# Mutations in a minibinder against a tripartite tricarboxylate transporter substrate binding protein

Target sequence: MTIATTGLRALIAGVAGAAAIASAASADAVEDFYKGKTVTLTMGTSPGGSFQVYGQLFTDHMPQYIPGKPNIVLGFMPGAGGVKAANFLYAAAAQDGTQLLLSHAIALSEKLQPQGVKFKSEKFHWLGSFDAISQVMVLWGTAPVKTLEEARKTEAIIGAFGKNHLTYQWASMANTLLGAKFKIVTGYSSGAKNNLAMEQGETHGWTASVANLVSTKPHWLKEKKINMLVTYTLERMSEIPEVPTLMELVKPEDKDVAEFMIAGTPIARSIAVGPDVPADRVAALREAFAKTVADPNFLADAKKRKLSIQPRQWQQTEALVKKIASASPELIQRVKLATGQSDK

Starting binder sequence: MTQEEFKEKGFKLKKELEEKSPKFVEFLKENNIDFLEVNFNMSDEVDDMMEKISDFFIEEGKDELHDKFLEFMKIKFKFLEKRVEKGLSFKVDL

Predicted structure:
């Protein structure tokens, strides 16, 4: 009895002591590794857009929270809607914690357009999500259709960037899931072009960015120059709380289709590292992310730049990735039909 | 750099891209793209436009021209960044 009790206490003490020693050694080792290092935050875009502005916020504010305080610089690797950058981070980049990905909605790309995908989204280590892409179906105030109920009865012309873009896909989902009669016209390749076409009556509306409307068209909201029909968001937005989400409006049997697409919107505002990055460095980077998005100076800088921040920690982010990854082939086919991406 | 210096660099690059890749002119027209148009809001729309241009150069195998395009866009971002800090307009007339 004494030997067995002593053995159990020694085993418990040994496990606790080993964990404490490993934790302390990992903290020192992480700092020693990062001191003097340059970390690259790679984006799957060209310079000049919102991805770069978000990336700059992280290069400015995140280094102080990483043990060793490495320098962080931006990298640009455009191609295939962020798939090229994700392939690089997964399969070719150093797996030592010096290579970060500012992600597109790569979990959706993996399931919907698997050709050329070399990664498994679940195998990345996600650091967190700092926001979500937030879009709303808008109609010009003088359009012949002003409400969703009217949109179900009368055709409205809706501008879109192109068939493979969210501006088309969200409008298609309003047709297939909400019964709207939108005629979706592609080739309106910018928000400025869509806004102009809508104002001139060439089109009646499009799926606009909520952040862009709030920052550049506040008079449209205040003066009710537009009618906002539905948001493509997980939750209602505080900027436009009267506008229902797609999740509120779809039939129960269609909630899985809507949720699949919308779950990708925080993923498109996320940071990840490669699958083989050491666990102690992953833990340090996750903590640094959490401290960064809570930093009052980070938040003030984002507000000054009129950028939205709605953070999700790594556990919430990975839960969304896993939900997308678990989608059945039947669900994927229904999503392709709803978004107008089916060959059928 | 001044607005005029920025405009000159932009027009010079546009001319070089069009001269060295006539398909680029056709591509821009077919997609209603003006990469010299500047919307200072630095939106997802700018990302989408730039992605189409980058995909074009990647598919055409025009790596040198693609690199020049990326370098111009880095310059453009730095030029516009000061306007954000001063709270100036979200659109620059080119």
């Amino acid at each position: 009895m004494t030997i067995a009790t002593t053995g159990l206490r020694a085993l418990i003490a040994g496990v606790a002591g080993a964990a404490a020693i490993a934790s302390a050694a990992s903290a020192d080792a992480v700092e020693d590794f990062y001191k003097g290092k340059t970390v690259t935050l790679t984006m799957g875009t060209s310079p000049g857009g919102s991805f770069q502005v978000y990336g700059q916020l992280f290069t400015d504010h995140m280094p102080q929270y990483i043990p060793g305080k490495p320098n962080i610089v931006l990298g640009f690797m455009p191609g295939a809607g962020g798939v090229k950058a994700a392939n690089f981070l997964y399969a070719a980049a150093a797996q030592d914690g010096t290579q970060l990905l500012l992600s597109h909605a790569i979990a959706l790309s993996e399931k919907l357009q698997p050709q050329g995908v070399k990664f498994k989204s679940e195998k990345f280590h996600w650091l967190g999500s700092f926001d979500a892409i937030s879009q709303v179906m808008v109609l010009w105030g003088t359009a012949p259709v002003k409400t969703l109920e009217e949109a179900r009865k009368t055709e409205a012309i809706i501008g879109a960037f192109g068939k493979n873009h969210l501006t088309y896909q969200w409008a298609s989902m309003a047709n297939t899931l909400l019964g709207a009669k939108f005629k979706i016209v592609t080739g309106y390749s910018s928000g400025a072009k869509n806004n102009l076409a809508m104002e001139q009556g060439e089109t009646h509306g499009w799926t606009a960015s909520v952040a862009n409307l709030v920052s550049t068209k506040p008079h449209w909201l205040k003066e009710k120059k537009i009618n906002m029909l539905v948001t493509y968001t997980l939750e209602r937005m505080s900027e436009i709380p009267e506008v229902p989400t797609l999740m509120e409006l779809v039939k129960p049997e269609d909630k899985d289709v809507a949720e699949f697409m919308i779950a990708g919107t925080p993923i498109a505002r996320s940071i990840a590292v490669g699958p083989d990055v050491p666990a102690d460095r992953v833990a340090a980077l996750r903590e640094a992310f959490a401290k960064t998005v809570a930093d009052p100076n980070f938040l003030a800088d984002a507000k000054k730049r009129k950028l939205s921040i709605q953070p999700r920690q790594w556990q919430q982010t990975e839960a969304l990735v896993k939900k997308i990854a678990s989608a059945s082939p039947e669900l994927i086919q229904r999503v392709k039909l709803a978004t107008g991406q089916s060959d059928k | 750099m001044t607005q005029e210096e920025f405009k000159e660099k932009g027009f010079k690059l546009k001319k070089e891209l069009e001269e060295k890749s006539p398909k680029f002119v056709e591509f821009l027209k077919e997609n209603n793209i003006d990469f010299l148009e500047v919307n200072f809001n630095m939106s997802d729309e700018v990302d989408d436009m730039m992605e189409k241009i980058s995909d074009f150069f990647i598919e055409e195998g025009k790596d040198e021209l693609h690199d020049k395009f990326l370098e111009f866009m880095k310059i453009k971002f730095k030029f516009l960044e000061k306007r954000v800090e001063k709270g100036l307009s979200f659109k620059v007339d080119l």

The target is a bacterial tripartite tricarboxylate transporter substrate binding protein, and the binder has 94 residues. Nothing here has been assayed: all structures and all effects on binding are model predictions.

The site centres on the target's T45–G49 loop and the helix that begins at S50. Around them lie the P78–G81 loop, F161, H165, the G187–G191 stretch and the basic residues R269, K304 and R305. The binder meets this surface mainly with its fourth and fifth helices and the loop preceding the fourth. Each mutant is compared with the reference, the best design so far, which is initially the starting sequence.

## I58V

I58V is predicted to make the binder bind the target worse. Binder I58, in the fourth helix, only grazes target P78, G79 and K84, yet with valine the model cannot place the binder reliably. Such light contacts do not explain the loss, and the mutation is dropped.

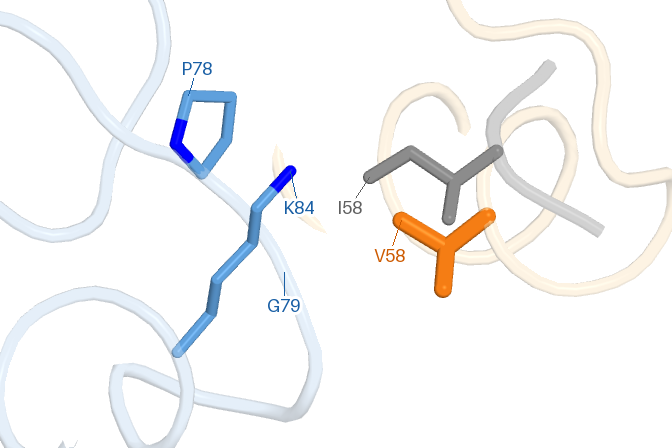
I58V beside target P78, G79 and K84, with the old side chain in gray, the new one in orange and target residues in blue. Here and below, any dashes link polar atoms that lie close in one sampled model; only those that persist from model to model count as bonds in the text.

## E51S

For the E51S mutant, the predicted strength of binding persists. Binder E51, in the fourth helix, hydrogen-bonds to the backbone of target G81, which the shorter serine hardly reaches. Binder N32 also loses its packing on target K193. Neither contact seems essential, but with no gain the reference stays.

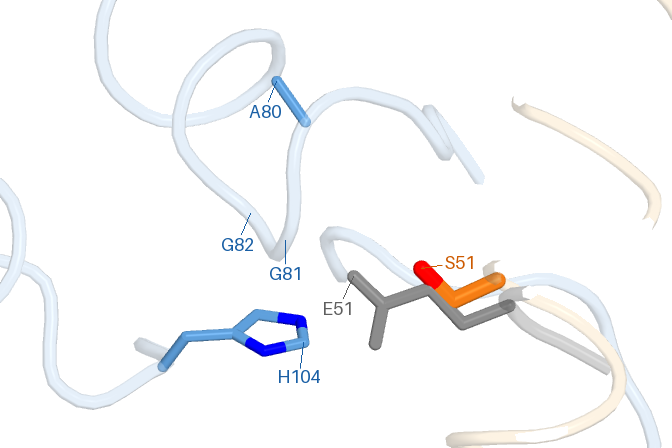
E51S with target A80, G81, G82 and H104.

## N31H, E45S and D47L

With N31H, E45S and D47L together, the modelled complex weakens. In the reference, binder N31 in the second helix just brushes target S189, while E45 in the fourth hydrogen-bonds to the backbone of target G191. Binder D47 hydrogen-bonds to target S50 and to the backbone of S50 and F51.

Aspartate suits the start of a helix, where backbone NH groups need partners, and leucine cannot accept those bonds. That may be why no dependable pose emerges, although no mutation is tested alone. None is kept.

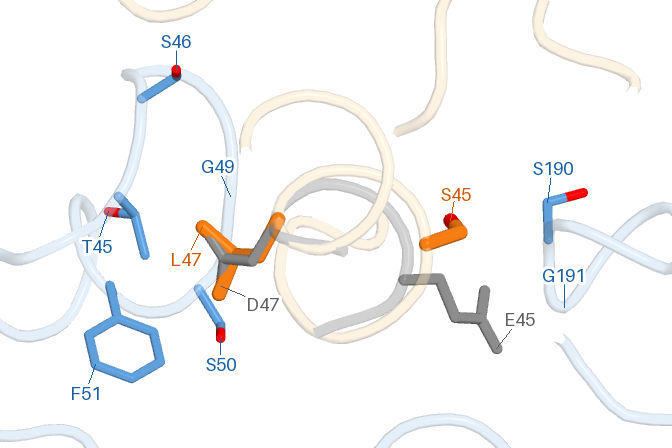
D47L and E45S, laid onto the reference pose, with target G49, S50, F51, S190 and G191.

## D47A, D48E and F90Q

The combination of D47A, D48E and F90Q reduces predicted affinity for the target. Alanine removes the carboxylate that binder D47 offers to target S50 and F51. Glutamate lengthens binder D48, which lies against target F161 and hydrogen-bonds to H165. Binder F90, in a loop, has no consistent target contact.

The docking becomes uncertain and the mutant is set aside. Losing D47 is again a plausible cause, but the other mutations may contribute.

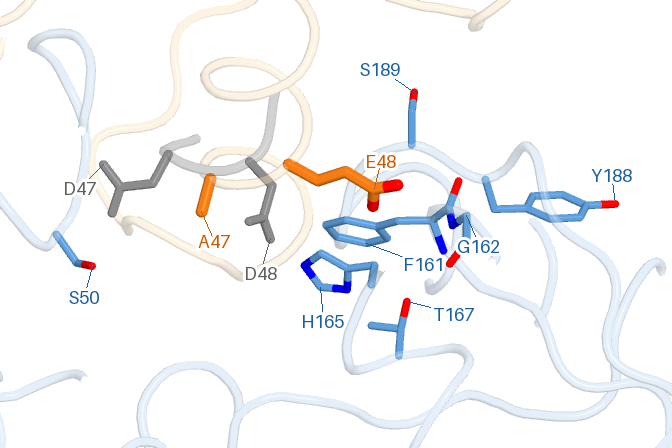
D47A and D48E, laid onto the reference pose, with target S50, F161 and H165.

## N32S, M42Q and E45V

When N32S, M42Q and E45V enter the reference, predicted binding is weakened. The binder's loop residue N32 rests on target K193, and M42 covers target G49 and V53. Glutamine makes that greasy side chain polar, while valine cannot reproduce the hydrogen bond from binder E45 to target G191. Any of these could explain why the model finds no settled pose. The reference stands.

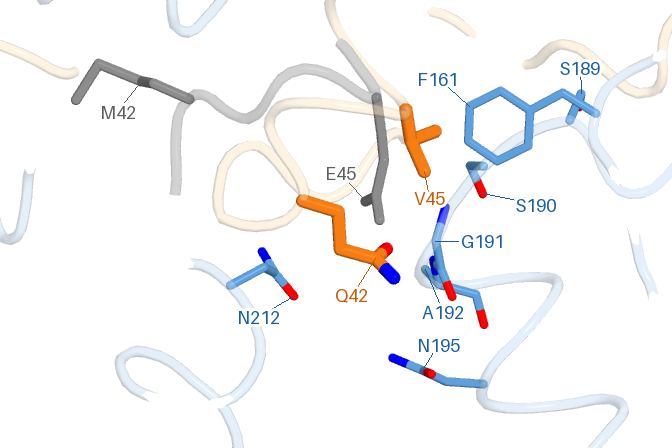
M42Q and E45V, laid onto the reference pose, with target F161, S189, S190 and G191.

## N32F

N32F is expected to make the binder bind worse. It replaces a small polar loop residue, lying against target K193, with an aromatic ring, and the binder's placement becomes unreliable. The E51S mutant lost the K193 contact harmlessly, so the ring's bulk or a change in the loop's shape seems a likelier cause. N32 stays.

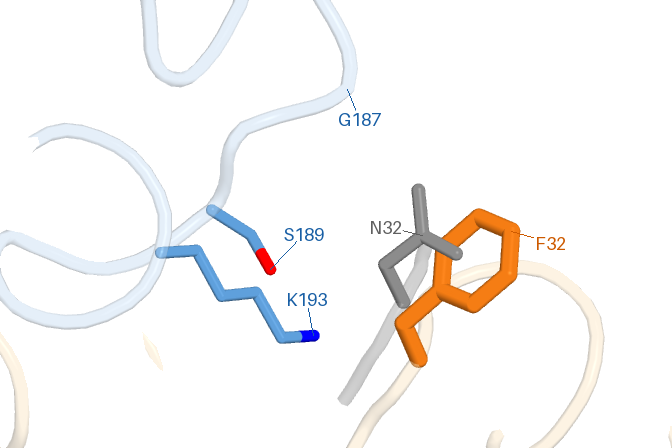
N32F with target G187, S189 and K193.

## M42R, M50Q and E51Y

For the mutant carrying M42R, M50Q and E51Y, computed binding strength shrinks. Binder M42 sits on target G49 and V53, and binder M50 on target S46; both become polar. Tyrosine puts a large ring where binder E51 bonds to target G81. Since serine is tolerated there, crowding or the loss of nonpolar packing may matter more than that bond. No trustworthy pose is available to separate these ideas, and all are discarded.

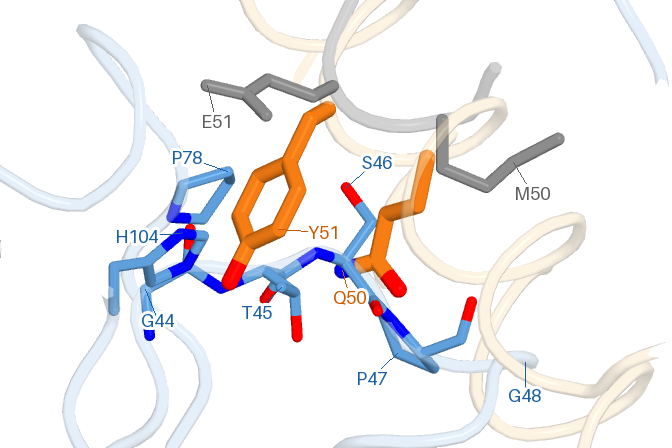
E51Y and M50Q, laid onto the reference pose, with target S46, P47, P78 and H104.

## E81M

With E81M, the predicted complex holds about as well as before. Binder E81, in the fifth helix, forms a salt bridge with target R305, and methionine packs against the same arginine instead. Elsewhere, binder D48 stops packing on target H165, and binder D55 loses its bond to target A80. Nonpolar contact can apparently stand in for the charge pair, but it offers no advantage, so E81 remains.

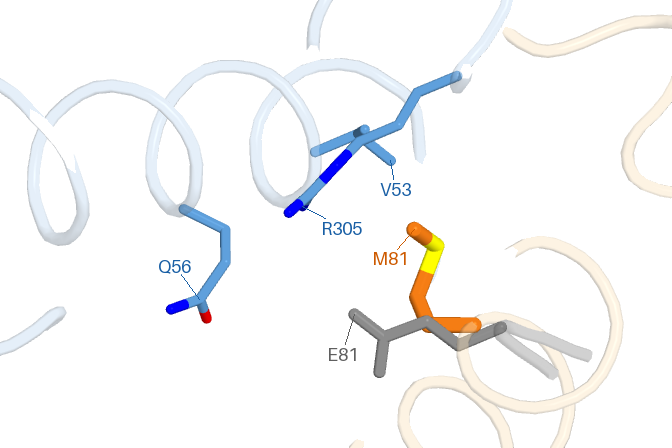
E81M with target V53, Q56 and R305.

## N32D, E45K and F77I

Substituting N32D, E45K and F77I lowers the expected affinity. Binder residue 32 gains a negative charge beside target K193, while lysine at 45 cannot accept a hydrogen bond from the target's G191 backbone. Isoleucine replaces the broad ring of binder F77, which spans target G48, Q52 and V53 from the fifth helix. The model cannot settle on a binding mode, and the blame cannot be assigned to one mutation. None carries forward.

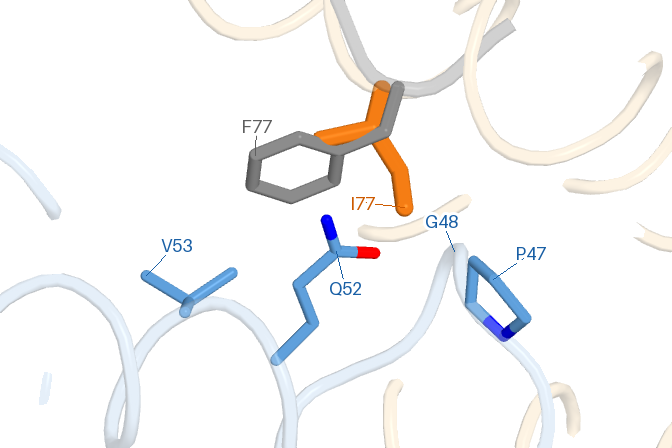
F77I, laid onto the reference pose, with target P47, G48, Q52 and V53.

## N32K, M73L and F77M

When N32K, M73L and F77M are introduced, modelled binding is weakened. Lysine at binder position 32 brings a like charge near target K193. Branched leucine replaces the flexible binder M73 on target P47, and methionine removes the F77 ring. The pose is again doubtful. Both mutants lacking F77 fare worse, but both also alter N32, so the ring's importance is unproven. The reference is unchanged.

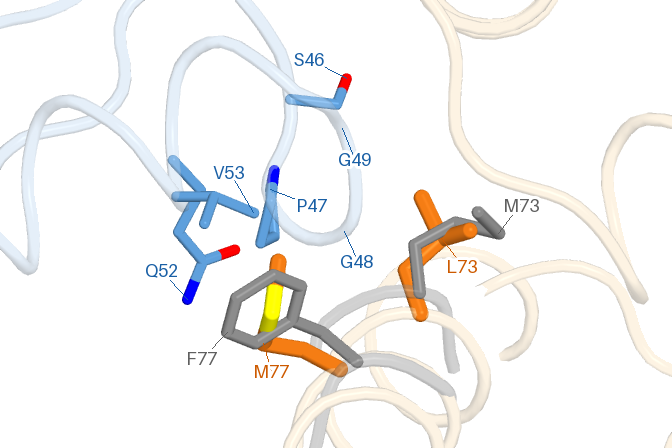
F77M and M73L with target P47, G48, Q52 and V53.

## D44E

D44E is predicted to leave binding about the same. Binder D44, at the start of the fourth helix, hydrogen-bonds to target S50 and forms a salt bridge with R269. Glutamate keeps the bridge, trades the S50 bond for one to target S209, and packs on I133. Either acid seems to serve, and the mutation is not adopted on its own.

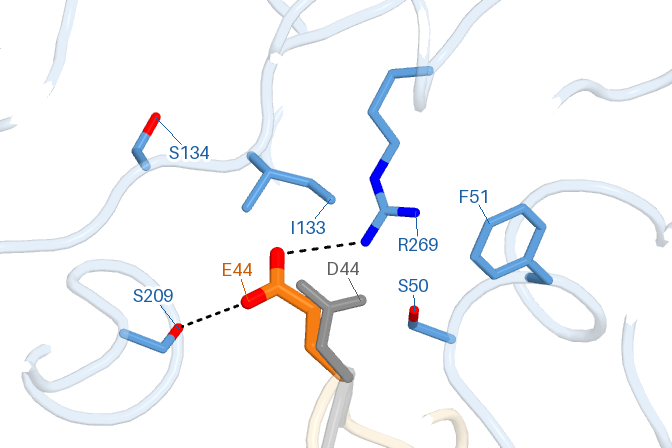
D44E with target S50, I133, S209 and R269.

## D44E, M49K and M50I

For the mutant combining D44E, M49K and M50I, predicted binding strength grows greatly. Binder E44 here makes a backbone-mediated hydrogen bond with target S50, without the R269 bridge. Binder M49 had no regular partner, whereas K49 just reaches target S189. Binder I50 lightly skims target S46–G49, where methionine packed on S46.

Binder M42 and D47 gain packing on target S50, and binder E51 on target T45. Binder N32, S43 and V46 lose contacts with target K193, S50 and G48, respectively.

D44E alone is neutral, so the gain presumably needs M49K, M50I or both. Their light contacts do not account for its size, though the helix may seat better as a whole. This mutant becomes the reference.

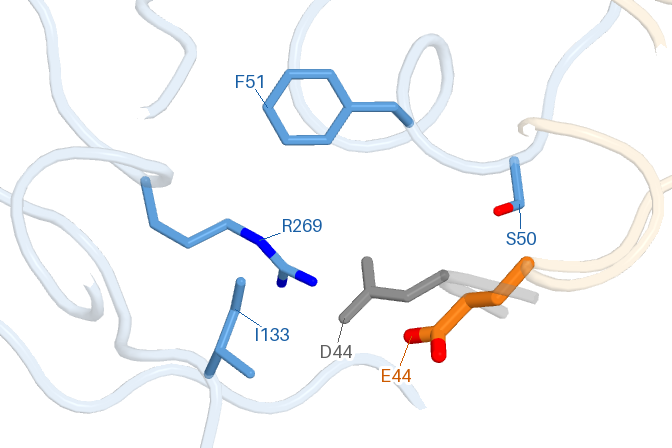
D44E with target S50, F51, I133 and R269.

## L70E

Owing to L70E, the modelled complex strengthens. Binder L70, in the fifth helix, packs on target S46 and P47. Glutamate preserves that packing and adds a hydrogen bond to S46, probably suiting this partly polar loop better.

Binder N32 and K49 also gain hydrogen bonds to target S189, and binder E45 packs on target F161. Some contacts with target S50 and F51 disappear. L70E joins the reference.

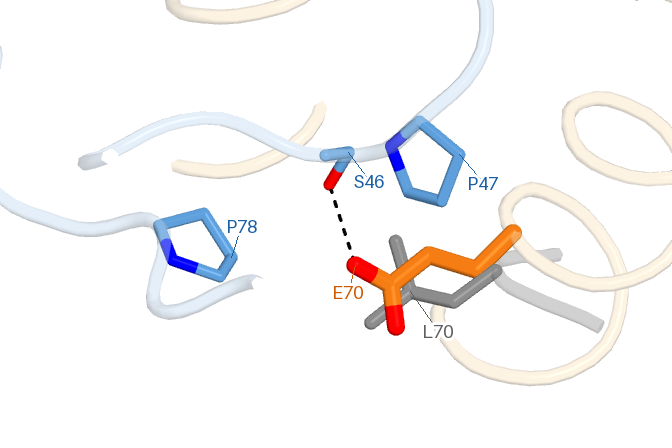
L70E with target S46, P47 and P78.

## V84N

The V84N substitution sharply reduces predicted affinity. Binder V84, in the fifth helix, packs on target K304 and R305, whereas asparagine keeps no lasting contact. Those basic side chains have long aliphatic stems, which likely favor a nonpolar neighbor. Binder M42 also leaves target G48 and V53, and binder I50 leaves target S46. New contacts with target S50 and G191 do not compensate, so V84 stays.

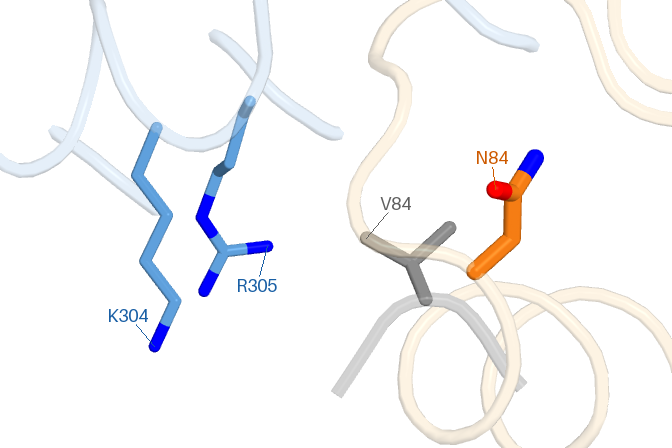
V84N with target K304 and R305.

## The resulting design

The best design carries D44E, M49K, M50I and L70E. It is predicted to bind far better than the start, with a confidently modelled interface.

Final binder sequence: MTQEEFKEKGFKLKKELEEKSPKFVEFLKENNIDFLEVNFNMSEEVDDKIEKISDFFIEEGKDELHDKFEEFMKIKFKFLEKRVEKGLSFKVDL

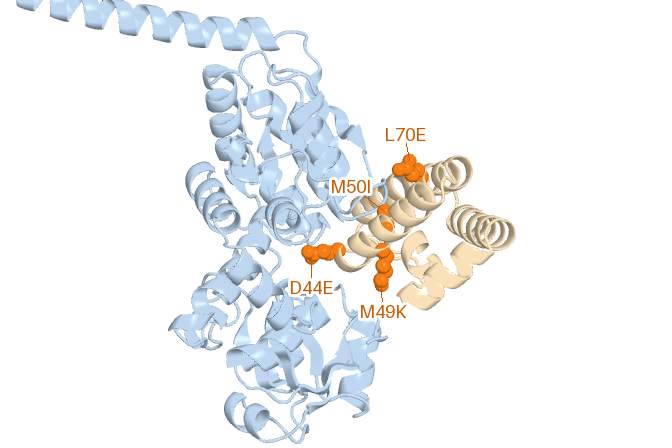
The whole final complex, with the target in pale blue, the binder in pale orange and side chains that differ from the start as orange spheres.

## What this target wants

The clearest predicted preferences, each from a single mutation, are binder E70 against target S46 and P47, nonpolar V84 against target K304 and R305, and retention of I58 and N32. The predictions also favor K49 and I50, tested only together and alongside E44. In that design, K49 bonds to the target's S189 backbone and I50 lies on target S46 and G48.

Grouped mutations give weaker support for keeping binder D47 at the start of the target's S50 helix and E45 at the target's G191 backbone. The same holds for D48 by target H165, and for the hydrophobic M42, M73 and F77 over target P47–V53.

There is more freedom at binder position 44, which takes either acid near target R269, at 51, which tolerates serine, and at 81, which tolerates methionine. The predictions argue against asparagine at 84, valine at 58 and phenylalanine at 32 and, less firmly, against removing the carboxylates at 45 and 47.